# Designing a minibinder against phage protein D

The target is phage protein D, from bacteria, and the sequence used here may cover just one domain. Its binding site combines strands rich in arginine and lysine with helices and loops that offer nonpolar patches.

Target sequence: MKILYEGVDIYPDVSVHRCYHDMYAEKQSDELLLKLNDTRELWDSWNPKKGDTIAIEDGAAKTGKMFVESVVPESGIITLRAYSVPQSAKDKRSKSWEKVKFLQLAQEIAGRHGLTLETYGITDQTYDYVEQNNLADFAFFQNRCTLEGAAFLVYDGKLVVYDEMYMESQQPVDTITITPANDFEYRDEGTNAYGSAEAVNGGLTGTFAAPNGGDKVLRRILPFRMTDQSEADRFAKGLLRDANKNATVGTLWTGSLLRDYAAGSVVTLATEGVKSWDGTAFISRIRHDYVKTRSKLYLRKPLEGY

Starting binder, 66 residues: RKILKDYFFWFLDSIIEDVNFDNDDDDDDLEDDAESLLIFIREILGLDADVYKTDDGEYKFVIYED

In silico complex, binder last:
């Protein structure tokens, strides 16, 4: 393993307590969490700081260059966190658009942050009016994706924007047979899931009901006008999806670093005695543990019909 | 400071719930995941936020209006 700090391999000079590279399909950005066993000599001489560059290499596996955002010395440990997203991402902006397409919003944000836009399964909806009001670009865009049943991630210089139902329906990349070594853990909160949603502004109420949904209603009041009933119903659907998509989640450990799998991929699970988990699952997050040389898959069962 | 819990950040509710779900073998993972989420909210989403641990050992997030 190499730890390239400001271009210098520090691995021979440090004691690694933990090294996680988390890759997300949505919502959060990829993160390097590095915990080093601290000595007074290491801290005094090295002085790691925000804005420094770091990369992990282990054979052919590479994190790429990441930027330190946080350094916390505490009780014999130095904890560093680094990200691939630029530090200016949090800058708040205000702008309005008229007659704008969803992918124009995505492209403007991608261009501002030096990212290449890549899309999967997106319907390029046209909006009469959109406002970004004193929000960071990615906070604003998360909200726009949610309303469309979409998500995004930042990876390898790309803004990857995808329709969630489309990605969840893609061909599985592998079959995973669960054994006790996987330490498979799961949560089923389906009884608490919403059966339908209402998106409300003024005299317009969008509605969507899940197939076989119960009586629990998600009601959201939007702070902007919706163009027509079709748009309002679409937003209700996106809101319902976002509220319910993590109703059935699980985690498993692999026996090695799983470099062939990506967050945003689908796998087939073959379980012993957990029949509700047999079949396809979507990988929402992968944690690569470079110390124990294994990966943790974070999985959800896709919603049906939305 | 006024707590912001409305429409704009609904996607955070599921992330916050998931922080408390992860029953890793290492107790530090839950605390680390909560801190990672706090940094993401503050430094990538540009939101004013705090995290605290309840008596039950759960992590709760508060997001404030500007």
């Amino acid at each position: 393993m190499k730890i390239l700090y400001e271009g210098v391999d520090i691995y021979p000079d440090v004691s690694v307590h933990r090294c996680y590279h988390d890759m997300y399909a949505e919502k959060q950005s990829d993160e390097l969490l590095l915990k080093l066993n601290d000595t007074r000599e290491l801290w005094d001489s090295w002085n790691p700081k925000k804005g420094d560059t770091i990369a992990i290499e282990d054979g052919a596996a590479k994190t790429g260059k990441m930027f330190v955002e946080s350094v916390v010395p505490e009780s014999g440990i130095i904890t560093l966190r680094a990200y691939s997203v630029p530090q200016s991402a949090k800058d708040k902006r205000s702008k309005s658009w008229e007659k704008v397409k969803f992918l124009q919003l995505a492209q403007e944000i991608a261009g501002r942050h030096g990212l290449t836009l890549e899309t999967y399964g997106i319907t390029d909806q046209t909006y009469d009016y959109v406002e970004q009001n004193n929000l960071a670009d990615f906070a604003f865009f998360q909200n726009r994706c949610t309303l469309e049943g979409a998500a995004f991630l930042v990876y390898d210089g790309k803004l990857v924007v995808y329709d969630e139902m489309y990605m969840e329906s893609q061909q599985p990349v592998d079959t995973i047979t669960i054994t006790p070594a996987n330490d498979f853990e799961y949560r089923d909160e389906g009884t608490n899931a919403y059966g339908s949603a209402e998106a409300v502004n003024g005299g317009l109420t969008g509605t969507f009901a899940a197939p076989n949904g119960g009586d629990k209603v998600l009601r959201r009041i939007l702070p902007f006008r919706m163009t027509d009933q079709s748009e309002a119903d679409r937003f209700a659907k996106g809101l319902l999806r976002d509220a319910n998509k993590n109703a059935t989640v699980g985690t498993l450990w692999t026996g090695s670093l799983l470099r062939d799998y990506a967050a945003g991929s689908v796998v087939t699970l073959a379980t012993e005695g957990v029949k509700s988990w047999d079949g396809t699952a979507f990988i929402s997050r992968i944690r690569h543990d470079y110390v124990k040389t294994r990966s943790k898959l974070y999985l959800r069962k896709p919603l049906e019909g939305y | 400071r006024k707590i912001l819990k409305d429409y704009f950040f609904w996607f955070l509710d599921s992330i916050i719930e998931d922080v408390n779900f992860d029953n890793d073998d290492d107790d530090d993972d839950l605390e680390d995941d909560a801190e990672s989420l706090l940094i993401f909210i503050r430094e990538i989403l540009g939101l004013d936020a705090d995290v605290y641990k309840t008596d039950d050992g759960e992590y709760k997030f508060v997001i404030y209006e500007d």

Every structure and binding effect here comes from computation, not measurement. The binder meets the target mainly through two helices and the acidic loop between them. Each trial makes three replacements in the parent sequence, the best design so far.

## Helix 2 and the approach to the acidic loop

Trial 1 makes D33E, E35D and I39S. Binder D33 pairs with target R285 and R287, while E35 and I39 rest against target R81 and Y83. For binding to the target, the set is predicted to be neutral, and it is not kept. E33 preserves both salt bridges, D35 only grazes R81, and S39 hydrogen-bonds to Y83, perhaps offsetting lost packing.

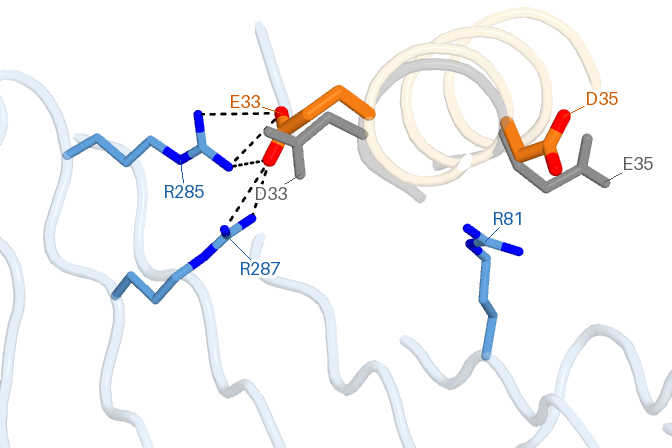
D33E and E35D (old side chains gray, new orange) with target R81, R285 and R287 (blue). Dashes in these pictures mark polar contacts in a single prediction; the text goes by what most predictions agree on, which may be fewer bonds.

Trial 2 makes F21Q, D24N and D28E. Binder F21 lies against target Y186, R187, V249 and T251, D24 contacts target W253 and K296, and D28 hardly reaches target R18 and K35. The short version: likely better binding, and this becomes the parent sequence. Q21 makes a backbone hydrogen bond with R187, and binder D25 takes over the K296 salt bridge. The longer E28 pairs with R18 and K35 and hydrogen-bonds to target H17, though no replacement can be credited alone.

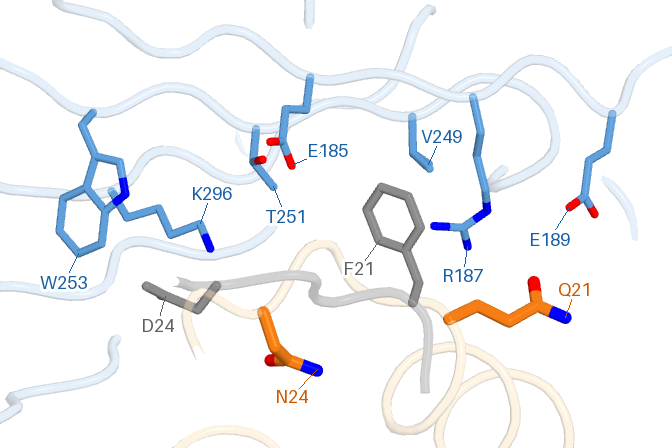
F21Q and D24N with target R187, V249, T251, W253 and K296.

Trial 3 makes D32Q, S36Q and F40R. Binder D32 pairs with target R18, K35 and R81, S36 hydrogen-bonds to target E31 and R81, and F40 covers target K27, Q28 and S29. This variant loses a great deal of predicted affinity. Q36 and R40 both engage E31, but uncharged Q32 gives up three salt bridges, a plausible cause.

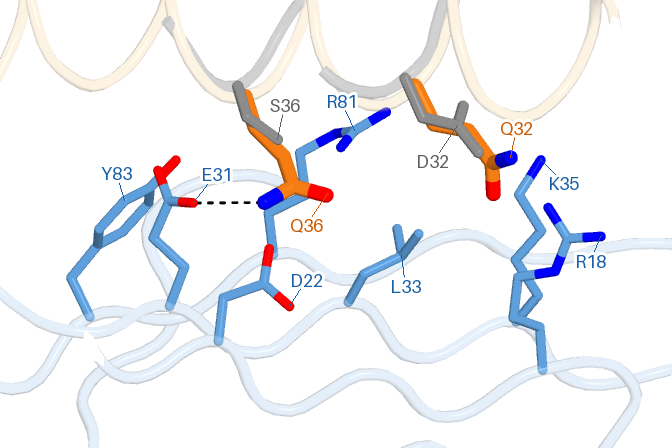
D32Q and S36Q with target R18, E31, K35 and R81.

Trial 4 makes D18Q, Q21I and I44F. Binder D18 and Q21 hydrogen-bond with target N246 and R187, and I44 touches target Y83 and V85. Introducing these is expected to leave binding intact, so the parent sequence stays. F44 reaches target V85, A89, F138 and F152, possibly balancing the loss of both hydrogen bonds.

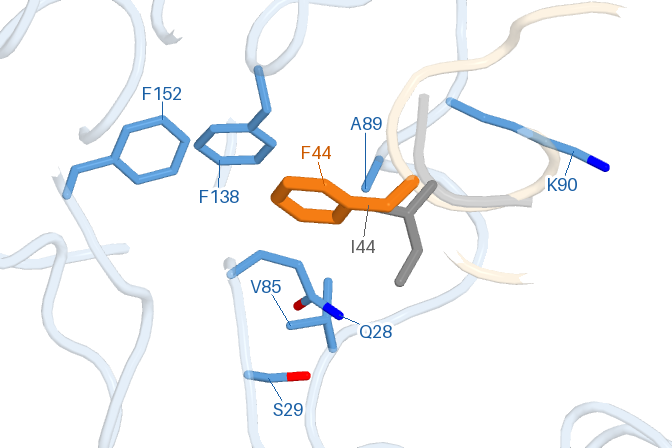
I44F with target V85, A89, F138 and F152.

## The N-terminal loop and the start of helix 2

Trial 5 makes Y7S, F8P and E28D. Binder Y7 touches target P223, F8 touches target L135 and N143, and E28 holds target H17, R18 and K35. Modelled affinity, relative to the parent sequence, is maintained, and nothing carries forward. S7 loses contact, but P8 makes a backbone hydrogen bond with N143. D28 keeps both salt bridges, suggesting that either acid can serve.

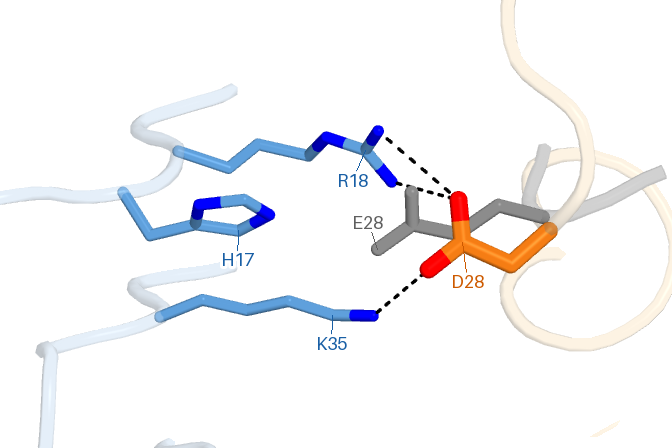
E28D with target H17, R18 and K35.

Trial 6 makes F8L, E28I and D66I. Binder F8 and E28 start with those same partners, and D66 grazes target N134. For binding, the combination is predicted to be detrimental. All three new side chains merely brush the target. Losing the charge at position 28 probably matters, although position 8 also loses packing.

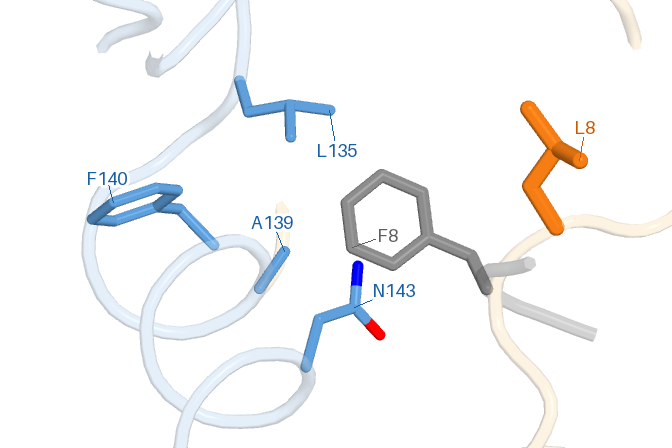
F8L with target L135, A139, F140 and N143.

Trial 7 makes Y7P, F8Y and E28D, revisiting the contacts with target P223, L135, N143 and the R18 patch. The short version: likely no change, so the parent sequence stays. P7 disengages, Y8 meets target N143, P223 and F224, and D28 again keeps its salt bridges. Binder Y7 appears dispensable.

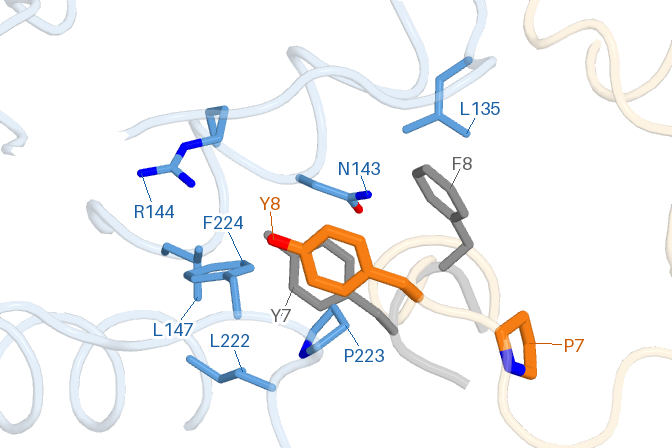
F8Y and Y7P with target L135, N143, P223 and F224.

Trial 8 makes N23Q, E28P and S36R. Binder N23 hydrogen-bonds with target E185 and K296, E28 holds the R18 patch, and S36 links target E31 and R81. The variant loses computed affinity. Q23 and P28 have no lasting contacts. R36 pairs with target D22 and E31 but sits near target R81, R285 and R287, so repulsion may add to the cost.

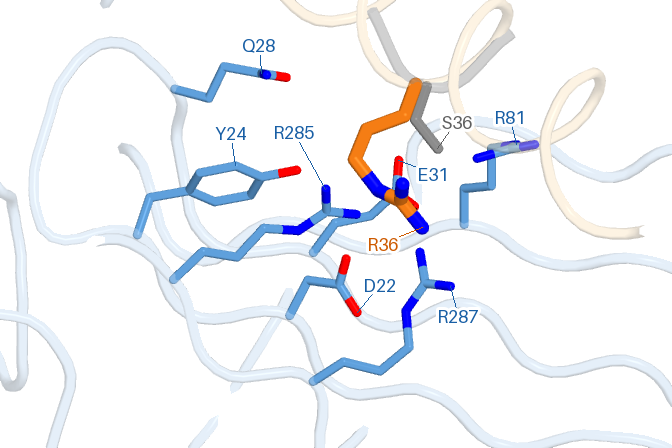
S36R with target D22, E31, R81, R285 and R287.

## Along both helices

Trial 9 makes F8P, I15M and Q21K. Binder F8 touches target L135 and N143, I15 touches target K27 and Q28, and Q21 meets target R187. Introducing these is predicted to raise binding, giving a new parent sequence. P8 contacts N143 and target P223, M15 keeps the same partners, and K21 adds a salt bridge to target E189. The benefit may be shared, since F8P also appears in a neutral trial.

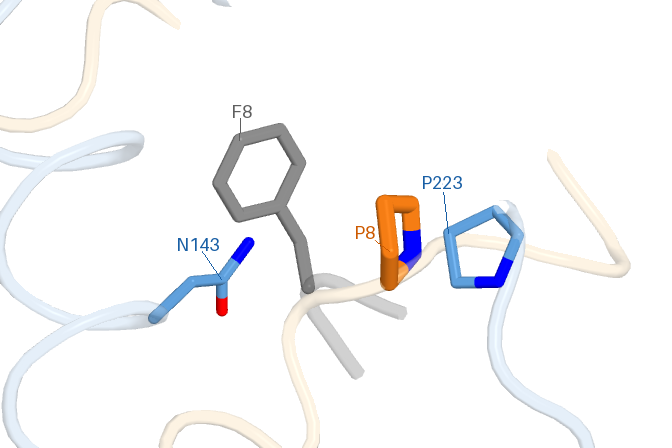
F8P with target N143 and P223, the old binder laid onto the new pose.

Trial 10 makes D18P, D32Q and L45I. Binder D18 hydrogen-bonds to target N246, D32 has its three basic partners, and L45 touches target A139. Predicted affinity decreases relative to the parent sequence. I45 keeps its contact, but Q32 again forfeits the salt bridges. P18 loses N246 and may strain helix 1, because proline lacks a backbone NH.

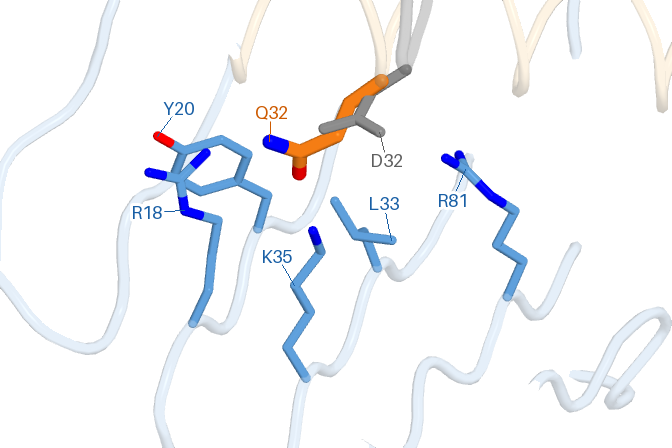
D32Q with target R18, K35 and R81.

Trial 11 makes K21D, D33W and F40S. Binder K21 pairs with target E189, D33 with target R285 and R287, and F40 covers target K27 and Q28. For binding, the set is computed to be strongly detrimental. D21 pairs with target R187, but W33 loses both salt bridges and little S40 scarcely makes contact. These two losses are the likelier causes.

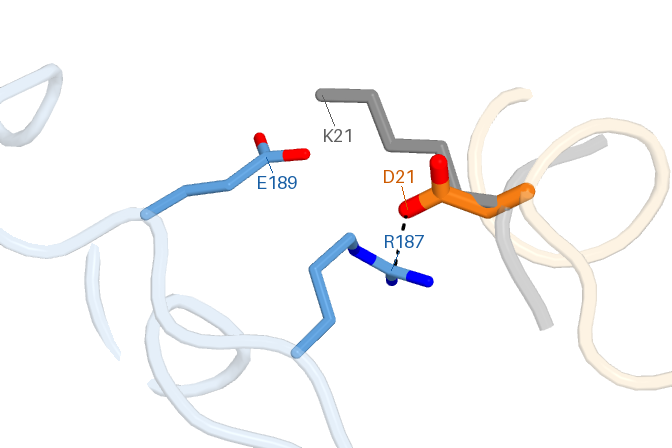
K21D with target R187 and E189.

Trial 12 makes D18E, E31K and F40H. Binder D18 meets target N246, binder E31 has no stable partner, and F40 covers target K27 and Q28. The short version: likely no change in binding, and the set is not kept. E18 still touches N246, K31 pairs with target E74, and H40 retains Q28, so a smaller ring may suffice.

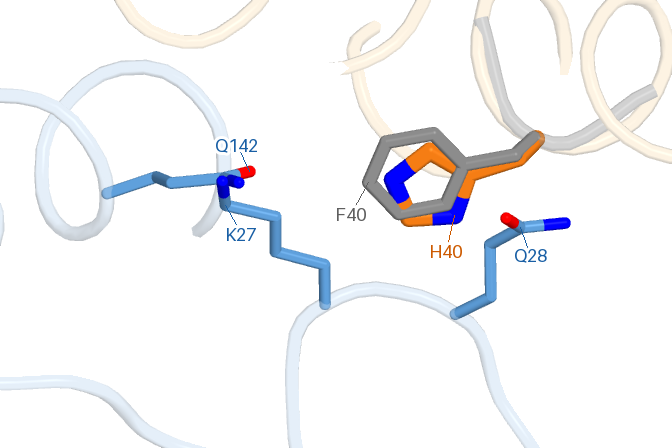
F40H with target K27, Q28 and Q142.

## The helix ends and adjoining loops

Trial 13 makes L37R, E43R and D66K. Binder L37 grazes target Q28, while E43 and D66 pair with target K90 and K92. The variant loses predicted affinity heavily. Both lysine salt bridges disappear, and added positive charge may suit this basic surface poorly. Yet R43 gains contacts, including a salt bridge to target E69, so contacts explain the drop only partly.

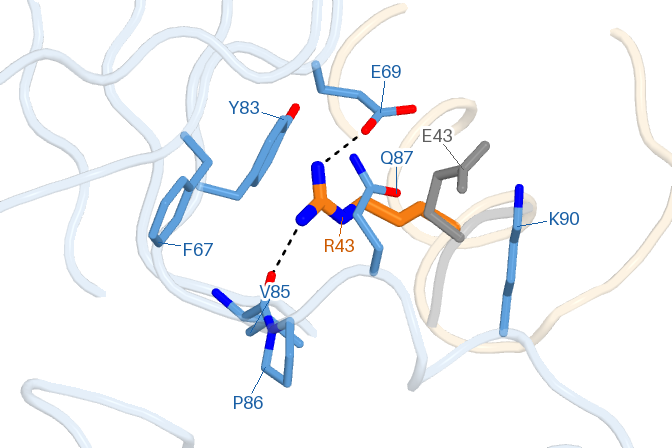
E43R with target E69, Y83, V85 and K90.

Trial 14 makes K21E, N23R and L45I. Binder K21 pairs with target E189, N23 bonds with target E185 and K296, and L45 touches target A139. Introducing these is expected to leave binding intact, and the parent sequence stays. R23 lies along target V249, T251 and Y298, and I45 keeps A139. E21 pairs with target R187, suggesting that either charge finds a partner here.

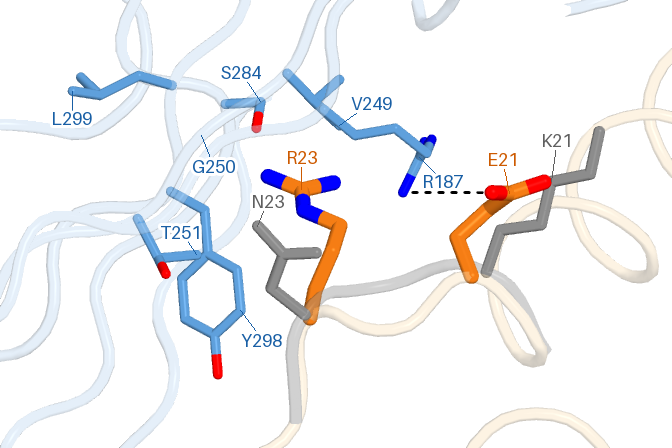
N23R and K21E with target R187, V249, T251 and Y298.

## The whole interface

The best design comes from trial 9. It carries F8P, I15M, F21K, D24N and D28E, and is predicted to bind far better than the starting binder.

Final sequence: RKILKDYPFWFLDSMIEDVNKDNNDDDEDLEDDAESLLIFIREILGLDADVYKTDDGEYKFVIYED

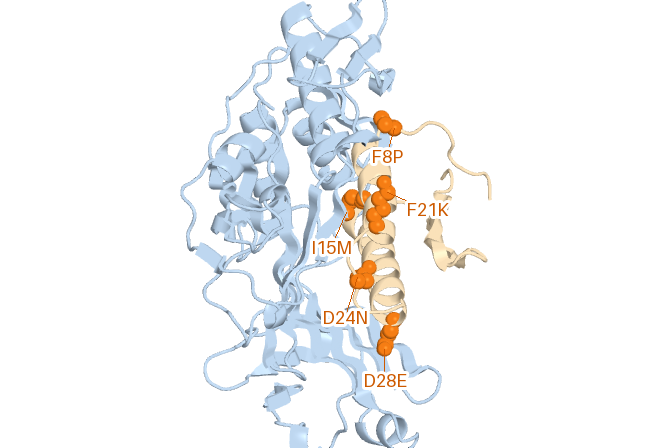
The final complex, target pale blue and binder pale orange, with side chains that differ from the start as orange spheres.

The predictions favor acidic side chains at binder positions 28, 32 and 33, facing target R18, K35, R81, R285 and R287. They also favor keeping binder E43 and D66 near the target's lysines, a small polar residue at 36 and a ring at 40. Binder W10 and F11 supply aromatic packing, and D25, D26 and D29 add salt bridges, though none of these is varied.

Binder position 8 accepts proline or an aromatic residue, and position 21 tolerates either charge. The predictions argue against stripping acids from helix 2, crowding position 36, placing proline at 18 or adding several positive charges together. Because the replacements come in groups, each of these preferences remains an inference.